Shaping a Nanobody Against a Bacterial DUF433 Protein

A site that mixes hydrocarbon side chains with acidic and polar groups poses a double problem: a binder must cover the nonpolar surface without leaving polar atoms buried and unpaired. The target here, a bacterial DUF433 domain-containing protein, presents such a site across its helices and loops. Nothing is tested at the bench, and all structures and effects on binding are a model's predictions.

Target sequence: MKSTELEETNSIIQIDSEIMGGTPCFRGTRVPIQNLFDFLEADEPLSEFLDAFPTVSRKQAVSVIRIAEKSIIEMAV

Starting nanobody: QVQLVESGGGLVQAGGSLRLSCAASGFTSANIVIGWYRQAPGKEREFVAAITWADGNTYYADSVKGRFTISRDNAKNTVYLQMNSLKPEDTAVYYCAVGLILFLGNPKYYPYWGQGTQVTVSS

Backbone model:
Amino acid sequence: MKSTELEETNSIIQIDSEIMGGTPCFRGTRVPIQNLFDFLEADEPLSEFLDAFPTVSRKQAVSVIRIAEKSIIEMAV
Amino acid sequence: QVQLVESGGGLVQAGGSLRLSCAASGFTSANIVIGWYRQAPGKEREFVAAITWADGNTYYADSVKGRFTISRDNAKNTVYLQMNSLKPEDTAVYYCAVGLILFLGNPKYYPYWGQGTQVTVSS
Repeated sequence: MKSTELEETNSIIQIDSEIMGGTPCFRGTRVPIQNLFDFLEADEPLSEFLDAFPTVSRKQAVSVIRIAEKSIIEMAV
Repeated sequence: QVQLVESGGGLVQAGGSLRLSCAASGFTSANIVIGWYRQAPGKEREFVAAITWADGNTYYADSVKGRFTISRDNAKNTVYLQMNSLKPEDTAVYYCAVGLILFLGNPKYYPYWGQGTQVTVSS
């Protein structure tokens, strides 16, 4: 069963067993999704994350935040 | 509400097989991953296997690859972990967990966990 939500997620996030052992990464990069959240949890601004991982665009990072928010809100509806 | 019920644990001799079940209900997001984690006494909880709910992609820890198979039955909202060629080091409490695909493999970010089922592999 295919959904628009999964299509949006797959366009931004890549999970491939050959890339970082299957760790979810920003598509087109080897940068784990977790690195963004580690920065934010450490009180670092998004700009510092983007400087540290220049292969990730601001649009990709904001999209991941939006996907996480939507997924959490919808998980147990 | 999300509910997870594990079953299928038990005592088995080395080389034997067990199949764990996780009945999982109450989620509606397409971005769900269901995983199995295990915890041996005195050790941290470790990733075993995961399956993405919507498209059925599977992921395994290196230590179980080739021996364990994760699968799902969408009609029953149930995920299975077939464990073959069991070794004493597989002894642990096995937990079913549900989380988001973007945090696959990281138990820190899984909000829903089952009660656990004991698997004991004797030599």

Numbering is sequential along each chain, not by an antibody scheme. Changes are always in the nanobody, and each mutant is compared with the parent sequence, the best design up to that point.

The first mutant carries L100I in CDR3, where leucine rests against the target's S71, I72 and M75. It ranks higher and becomes the parent sequence. Isoleucine trades I72 for A68, while the binder's L102 gains the target's I13, V64 and I67, and its L104 leaves I15. Branching nearer the backbone probably seats the loop better in this hydrophobic patch.

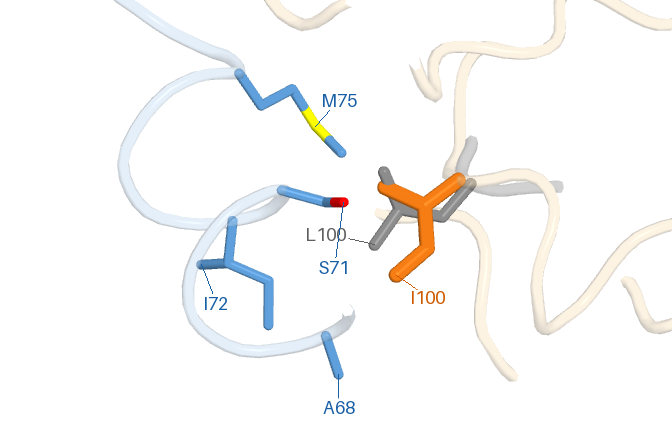
L100I beside target A68, S71, I72 and M75, with the old side chain gray, the new one orange and target residues blue. Here and below, any dashes link polar atoms that lie close in one sampled model; some don't hold up in repeat predictions, and the text doesn't count them.

A30S alters a CDR1 alanine that packs against the target's E5. The calculation disfavors it. Serine donates a hydrogen bond to E5, but an exposed bond may do little to repay the water it displaces.

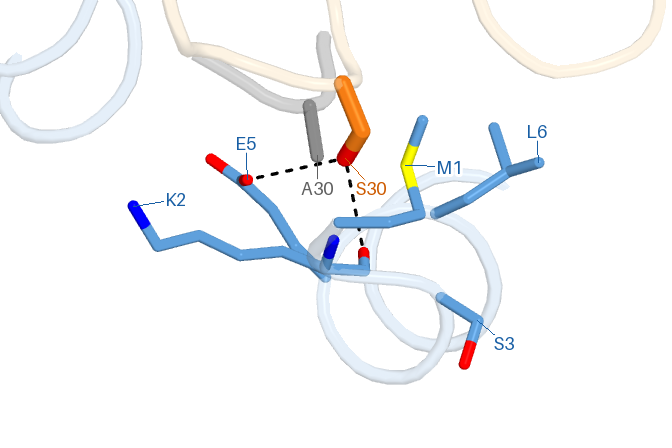
A30S with target K2, S3, E5 and L6.

Also in CDR1, I32Y replaces a side chain lying on the target's M75. This mutant ranks far lower. Tyrosine keeps that contact and hydrogen-bonds to the M75 backbone, while the binder's F103 loses the target's Q34. The ring may be too bulky here, although the contacts hardly explain so large a drop.

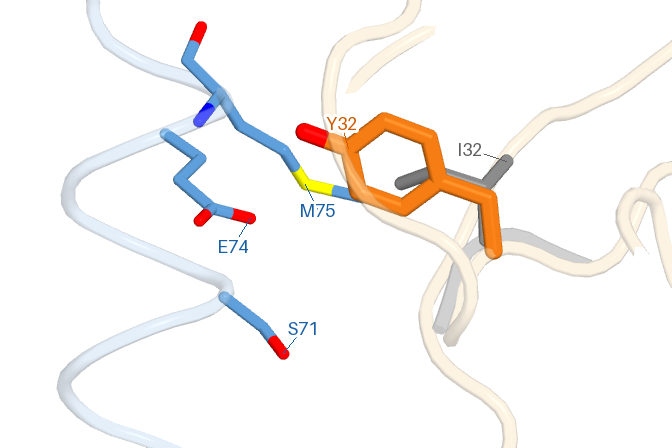
I32Y with target S71, E74 and M75.

I100F puts a ring where isoleucine meets the target's A68, S71 and M75. It is disfavored. Phenylalanine exchanges A68 for I72, and the binder's N31 loses its hydrogen bond to S71. Since leucine also misses A68, the fit of isoleucine seems to matter more than hydrophobic bulk.

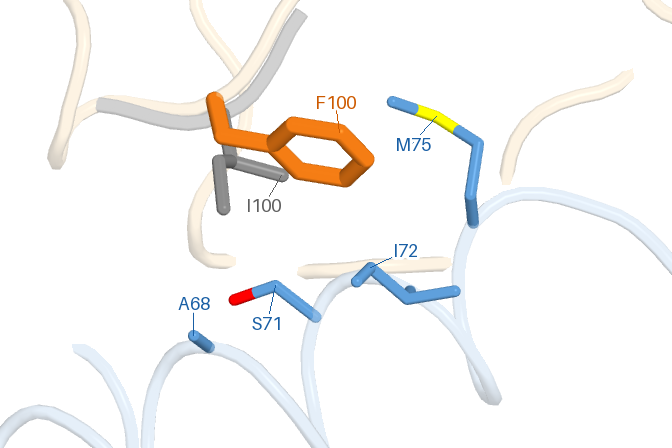
I100F with target A68, S71, I72 and M75.

In CDR2, D55W replaces an aspartate that touches the target's L6. The mutant ranks lower. Tryptophan reaches N10 as well as L6, so the contacts offer no clear reason for the loss.

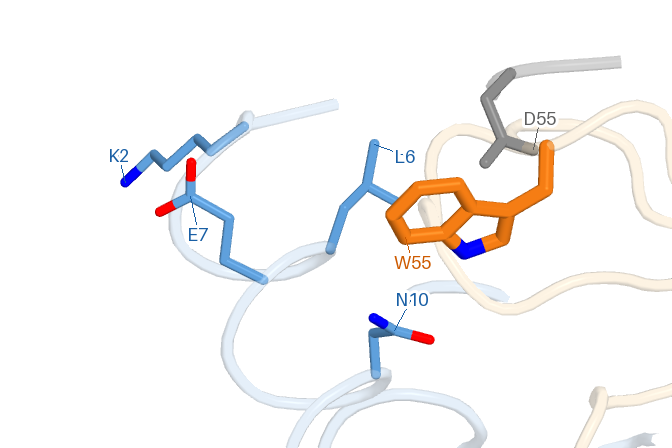
D55W with target K2, L6, E7 and N10.

The next mutant pairs G105R with Y109R in CDR3. The glycine has no steady partner, while the tyrosine packs against and hydrogen-bonds to the target's Q34 and E41. The calculation favors the pair, and both enter the parent sequence. R105 lies along the target's G21 and G22, hydrogen-bonding to their backbone, and R109 forms a salt bridge with E41. Arginine suits both exposed carbonyls and carboxylates, so either change could be responsible.

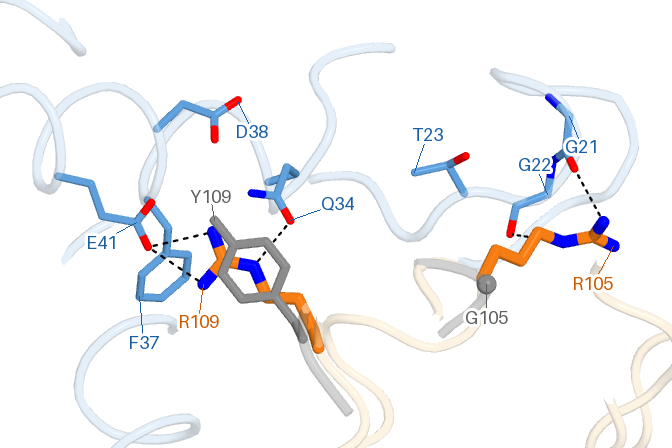
G105R and Y109R with target G21, G22, Q34, D38 and E41.

A30S returns alongside P111L in CDR3. The alanine now touches the target's K2 and E5, and the proline touches M75. The ranking is essentially unchanged, so neither is kept. Serine hydrogen-bonds to the target's S3 and E5, and leucine stays on M75, with no evident net benefit.

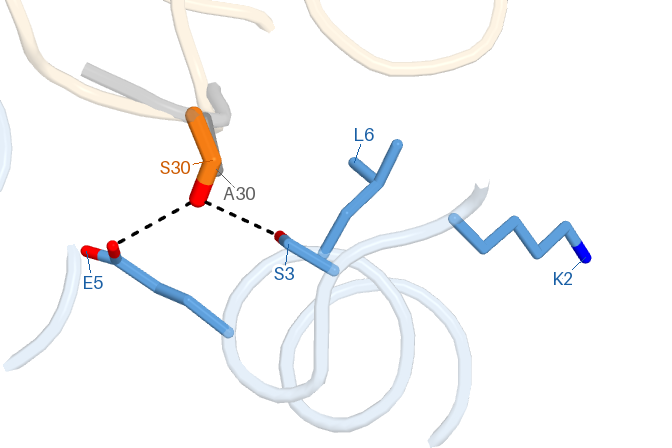
A30S with target K2, S3, E5 and L6.

R105K replaces the arginine bonded to the backbone of the target's G21 and G22. This mutant ranks lower. Lysine still bonds to G21 but only packs against G22. With charge conserved, the result suggests that arginine's broad, flat guanidinium group fits this loop better.

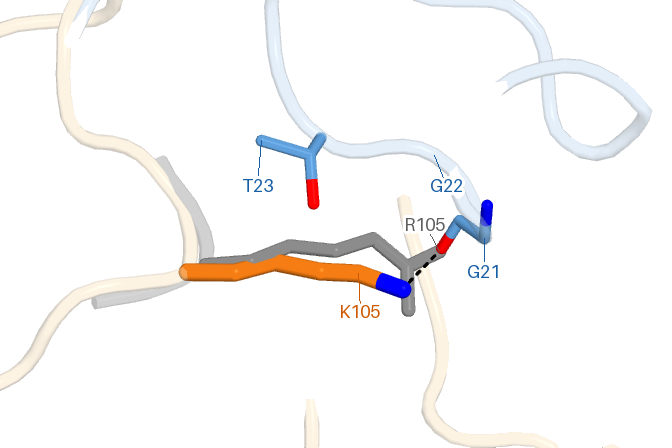
R105K with target G21, G22 and T23.

Another mutant combines D55S, G99F, I100G and I101S. In the parent sequence, D55 touches the target's L6, G99 grazes M75, I100 meets A68, S71 and M75, and I101 covers I13 and I15. The calculation strongly disfavors it, and no reliable complex emerges. Stripping away both isoleucines is a plausible cause, but the changes cannot be judged separately.

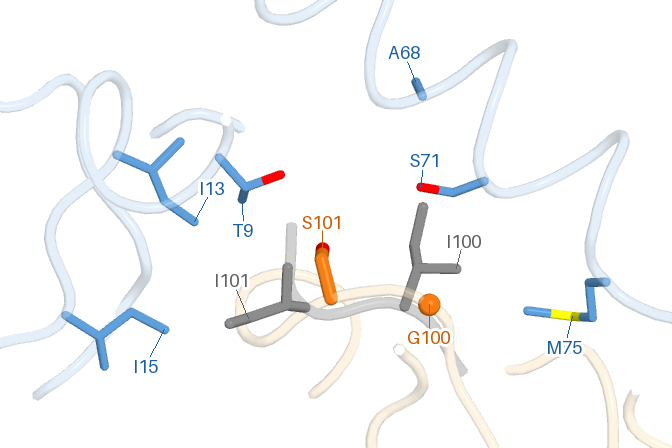
I100G and I101S overlaid on the parent pose, with target I13, I15, A68, S71 and M75.

P111L is then tried alone, replacing the proline against the target's M75. It ranks about level with the parent sequence and is set aside. Leucine keeps the contact, and the binder's S29 gains the target's S71. Either nonpolar side chain appears adequate.

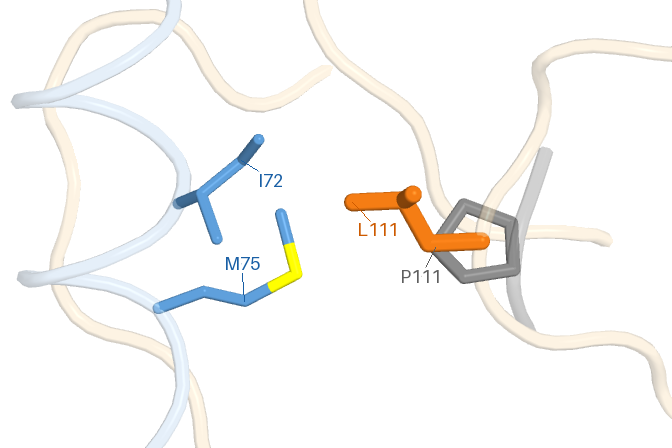
P111L with target I72 and M75.

N31D and G99D come together. The CDR1 asparagine hydrogen-bonds to the target's E5, T9 and S71, while the glycine just brushes M75. The mutant ranks much lower, and the model cannot place it with confidence. D31 would lose the amide donor and face the like charge of E5, while D99 would put a charge beside methionine. Either could be costly.

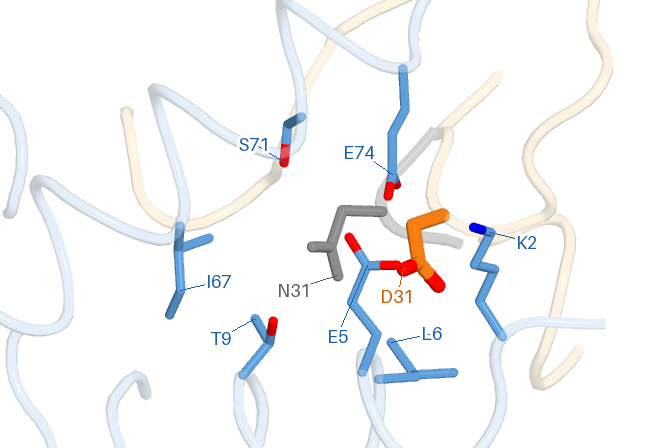
N31D overlaid on the parent pose, with target E5, T9 and S71.

F27L, T28D, D55P and Y59L span CDR1 and CDR2. F27 has no lasting target contact, T28 hydrogen-bonds to the backbone of the target's E74, D55 touches L6, and Y59 lies on I15. The set is heavily disfavored, and its position on the target is uncertain. An acid near E74 or a proline distorting CDR2 might be responsible, among other possibilities.

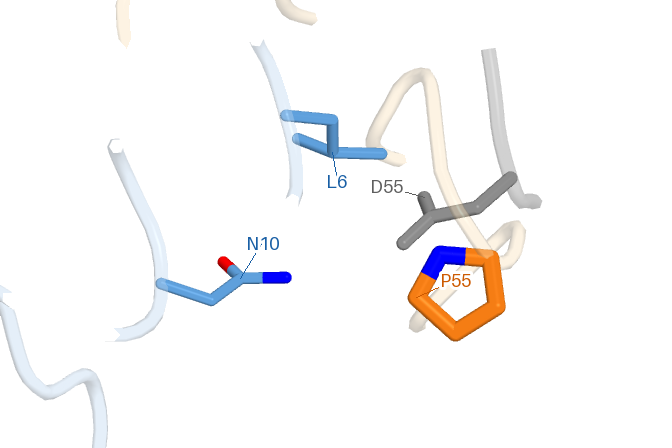
D55P overlaid on the parent pose, with target L6 and N10.

I100L with F103M alters the isoleucine on the target's A68, S71 and M75 and the phenylalanine on its F37. This mutant ranks far lower, again without a dependable pose. The starting design accommodates L100, so suspicion falls on the lost aromatic pairing, though F103M is not tested alone.

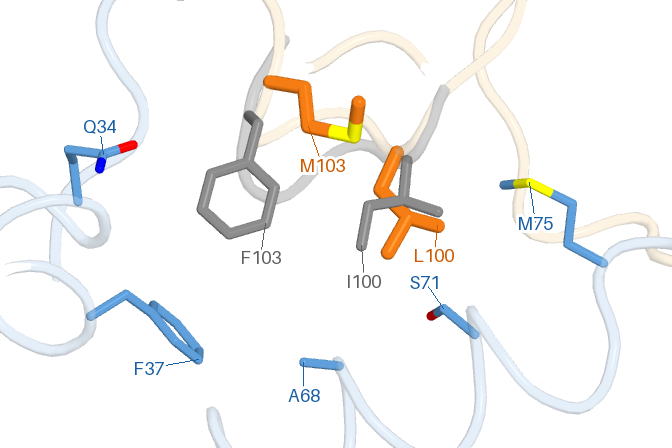
I100L and F103M overlaid on the parent pose, with target F37, A68, S71 and M75.

G26Y enlarges a CDR1 residue that scarcely reaches the target's A76. The calculation shows no real preference, and glycine stays. Tyrosine only skims the target's M75, A76 and V77, probably burying too little to matter.

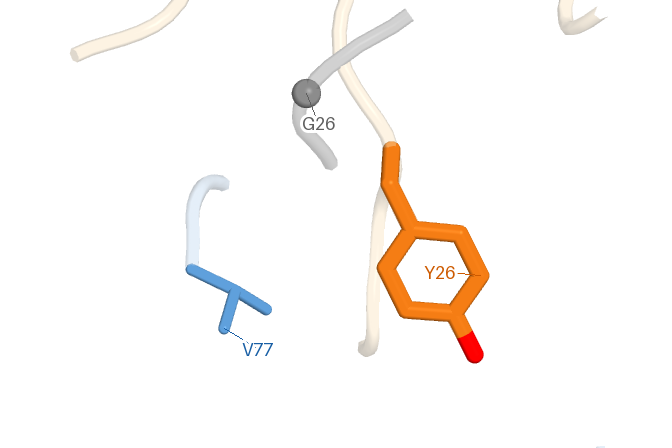
G26Y with target V77.

G99V and Y112W alter CDR3 residues beside the target's M75, which the glycine grazes and the tyrosine packs against. The pair ranks lower. W112 remains on M75, V99 finds no steady partner, and the binder's I101 loses the target's I13. Added bulk at either position may shift the loop.

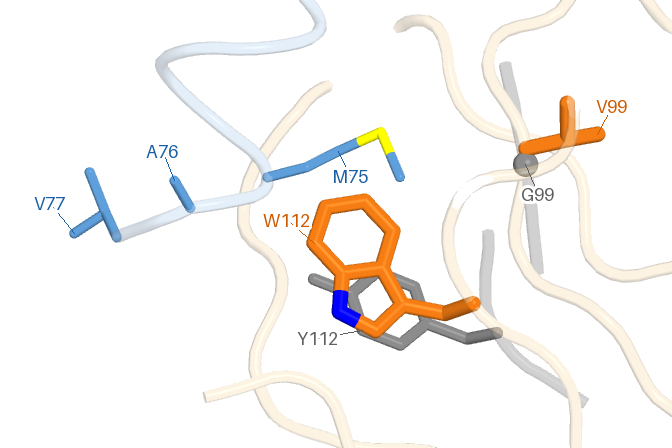
G99V and Y112W with target M75, A76 and V77.

The next mutant combines T28N, A30S, P107E and P111L. T28 bonds to the backbone of the target's E74, A30 touches K2 and E5, P107 in CDR3 has no steady partner, and P111 rests on M75. The calculation favors it, and all four changes are kept. S30 hydrogen-bonds to E5 and the K2 backbone, and L111 stays on M75. N28 makes only glancing contacts, E107 makes no steady ones, and R105 loses its bond to G22. Because A30S with P111L was neutral earlier, the gain presumably involves T28N or P107E, alone or in combination with the others, but the contacts do not explain it.

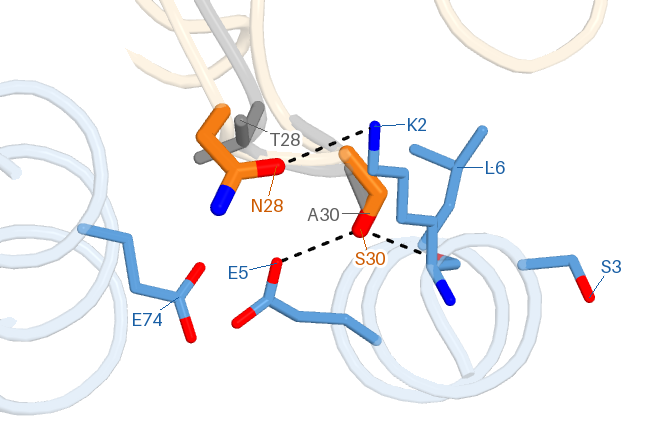
T28N and A30S with target K2, S3, E5, L6 and E74.

This mutant is the best design overall. It ranks far higher than the start, has a confidently predicted interface, and carries T28N, A30S, L100I, G105R, P107E, Y109R and P111L.

Final nanobody: QVQLVESGGGLVQAGGSLRLSCAASGFNSSNIVIGWYRQAPGKEREFVAAITWADGNTYYADSVKGRFTISRDNAKNTVYLQMNSLKPEDTAVYYCAVGIILFLRNEKRYLYWGQGTQVTVSS

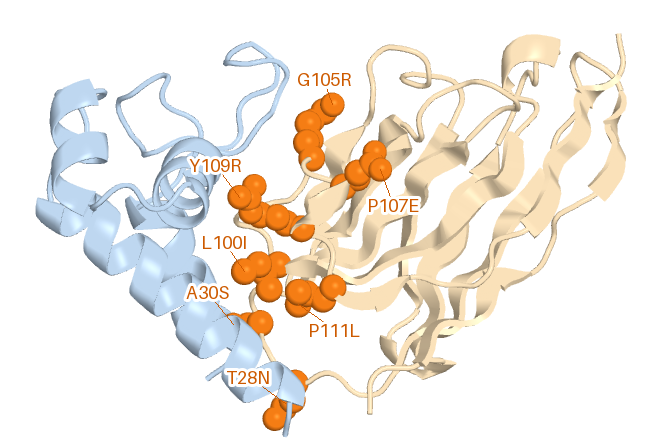
The final complex, with the target pale blue, the nanobody pale orange and side chains that differ from the start as orange spheres.

The predictions favor a closely fitted hydrophobic CDR3 with polar groups around it. Isoleucine is preferred at binder position 100, against the target's A68 and S71. The binder's I101 and L102 cover the target patch of I13, I15, I33, V64, I67 and A68, with F103 on the target's F37 and L104 on its P24. The target's M75 is enclosed by the binder's I32, V98, Y112 and either proline or leucine at 111. Around this core, the favored design places R105 on the target's glycine loop, R109 against D38 and E41, and the neutral amide of N31 toward T9 and S71.

The calculations argue against large rings at binder positions 32, 55 and 100, and against lysine at 105. Less certainly, since the evidence comes from combined changes, they discourage acids at 31 and 99, replacing G99 with anything bulky, and removing the hydrophobic side chains at 100 and 101 or the ring at 103.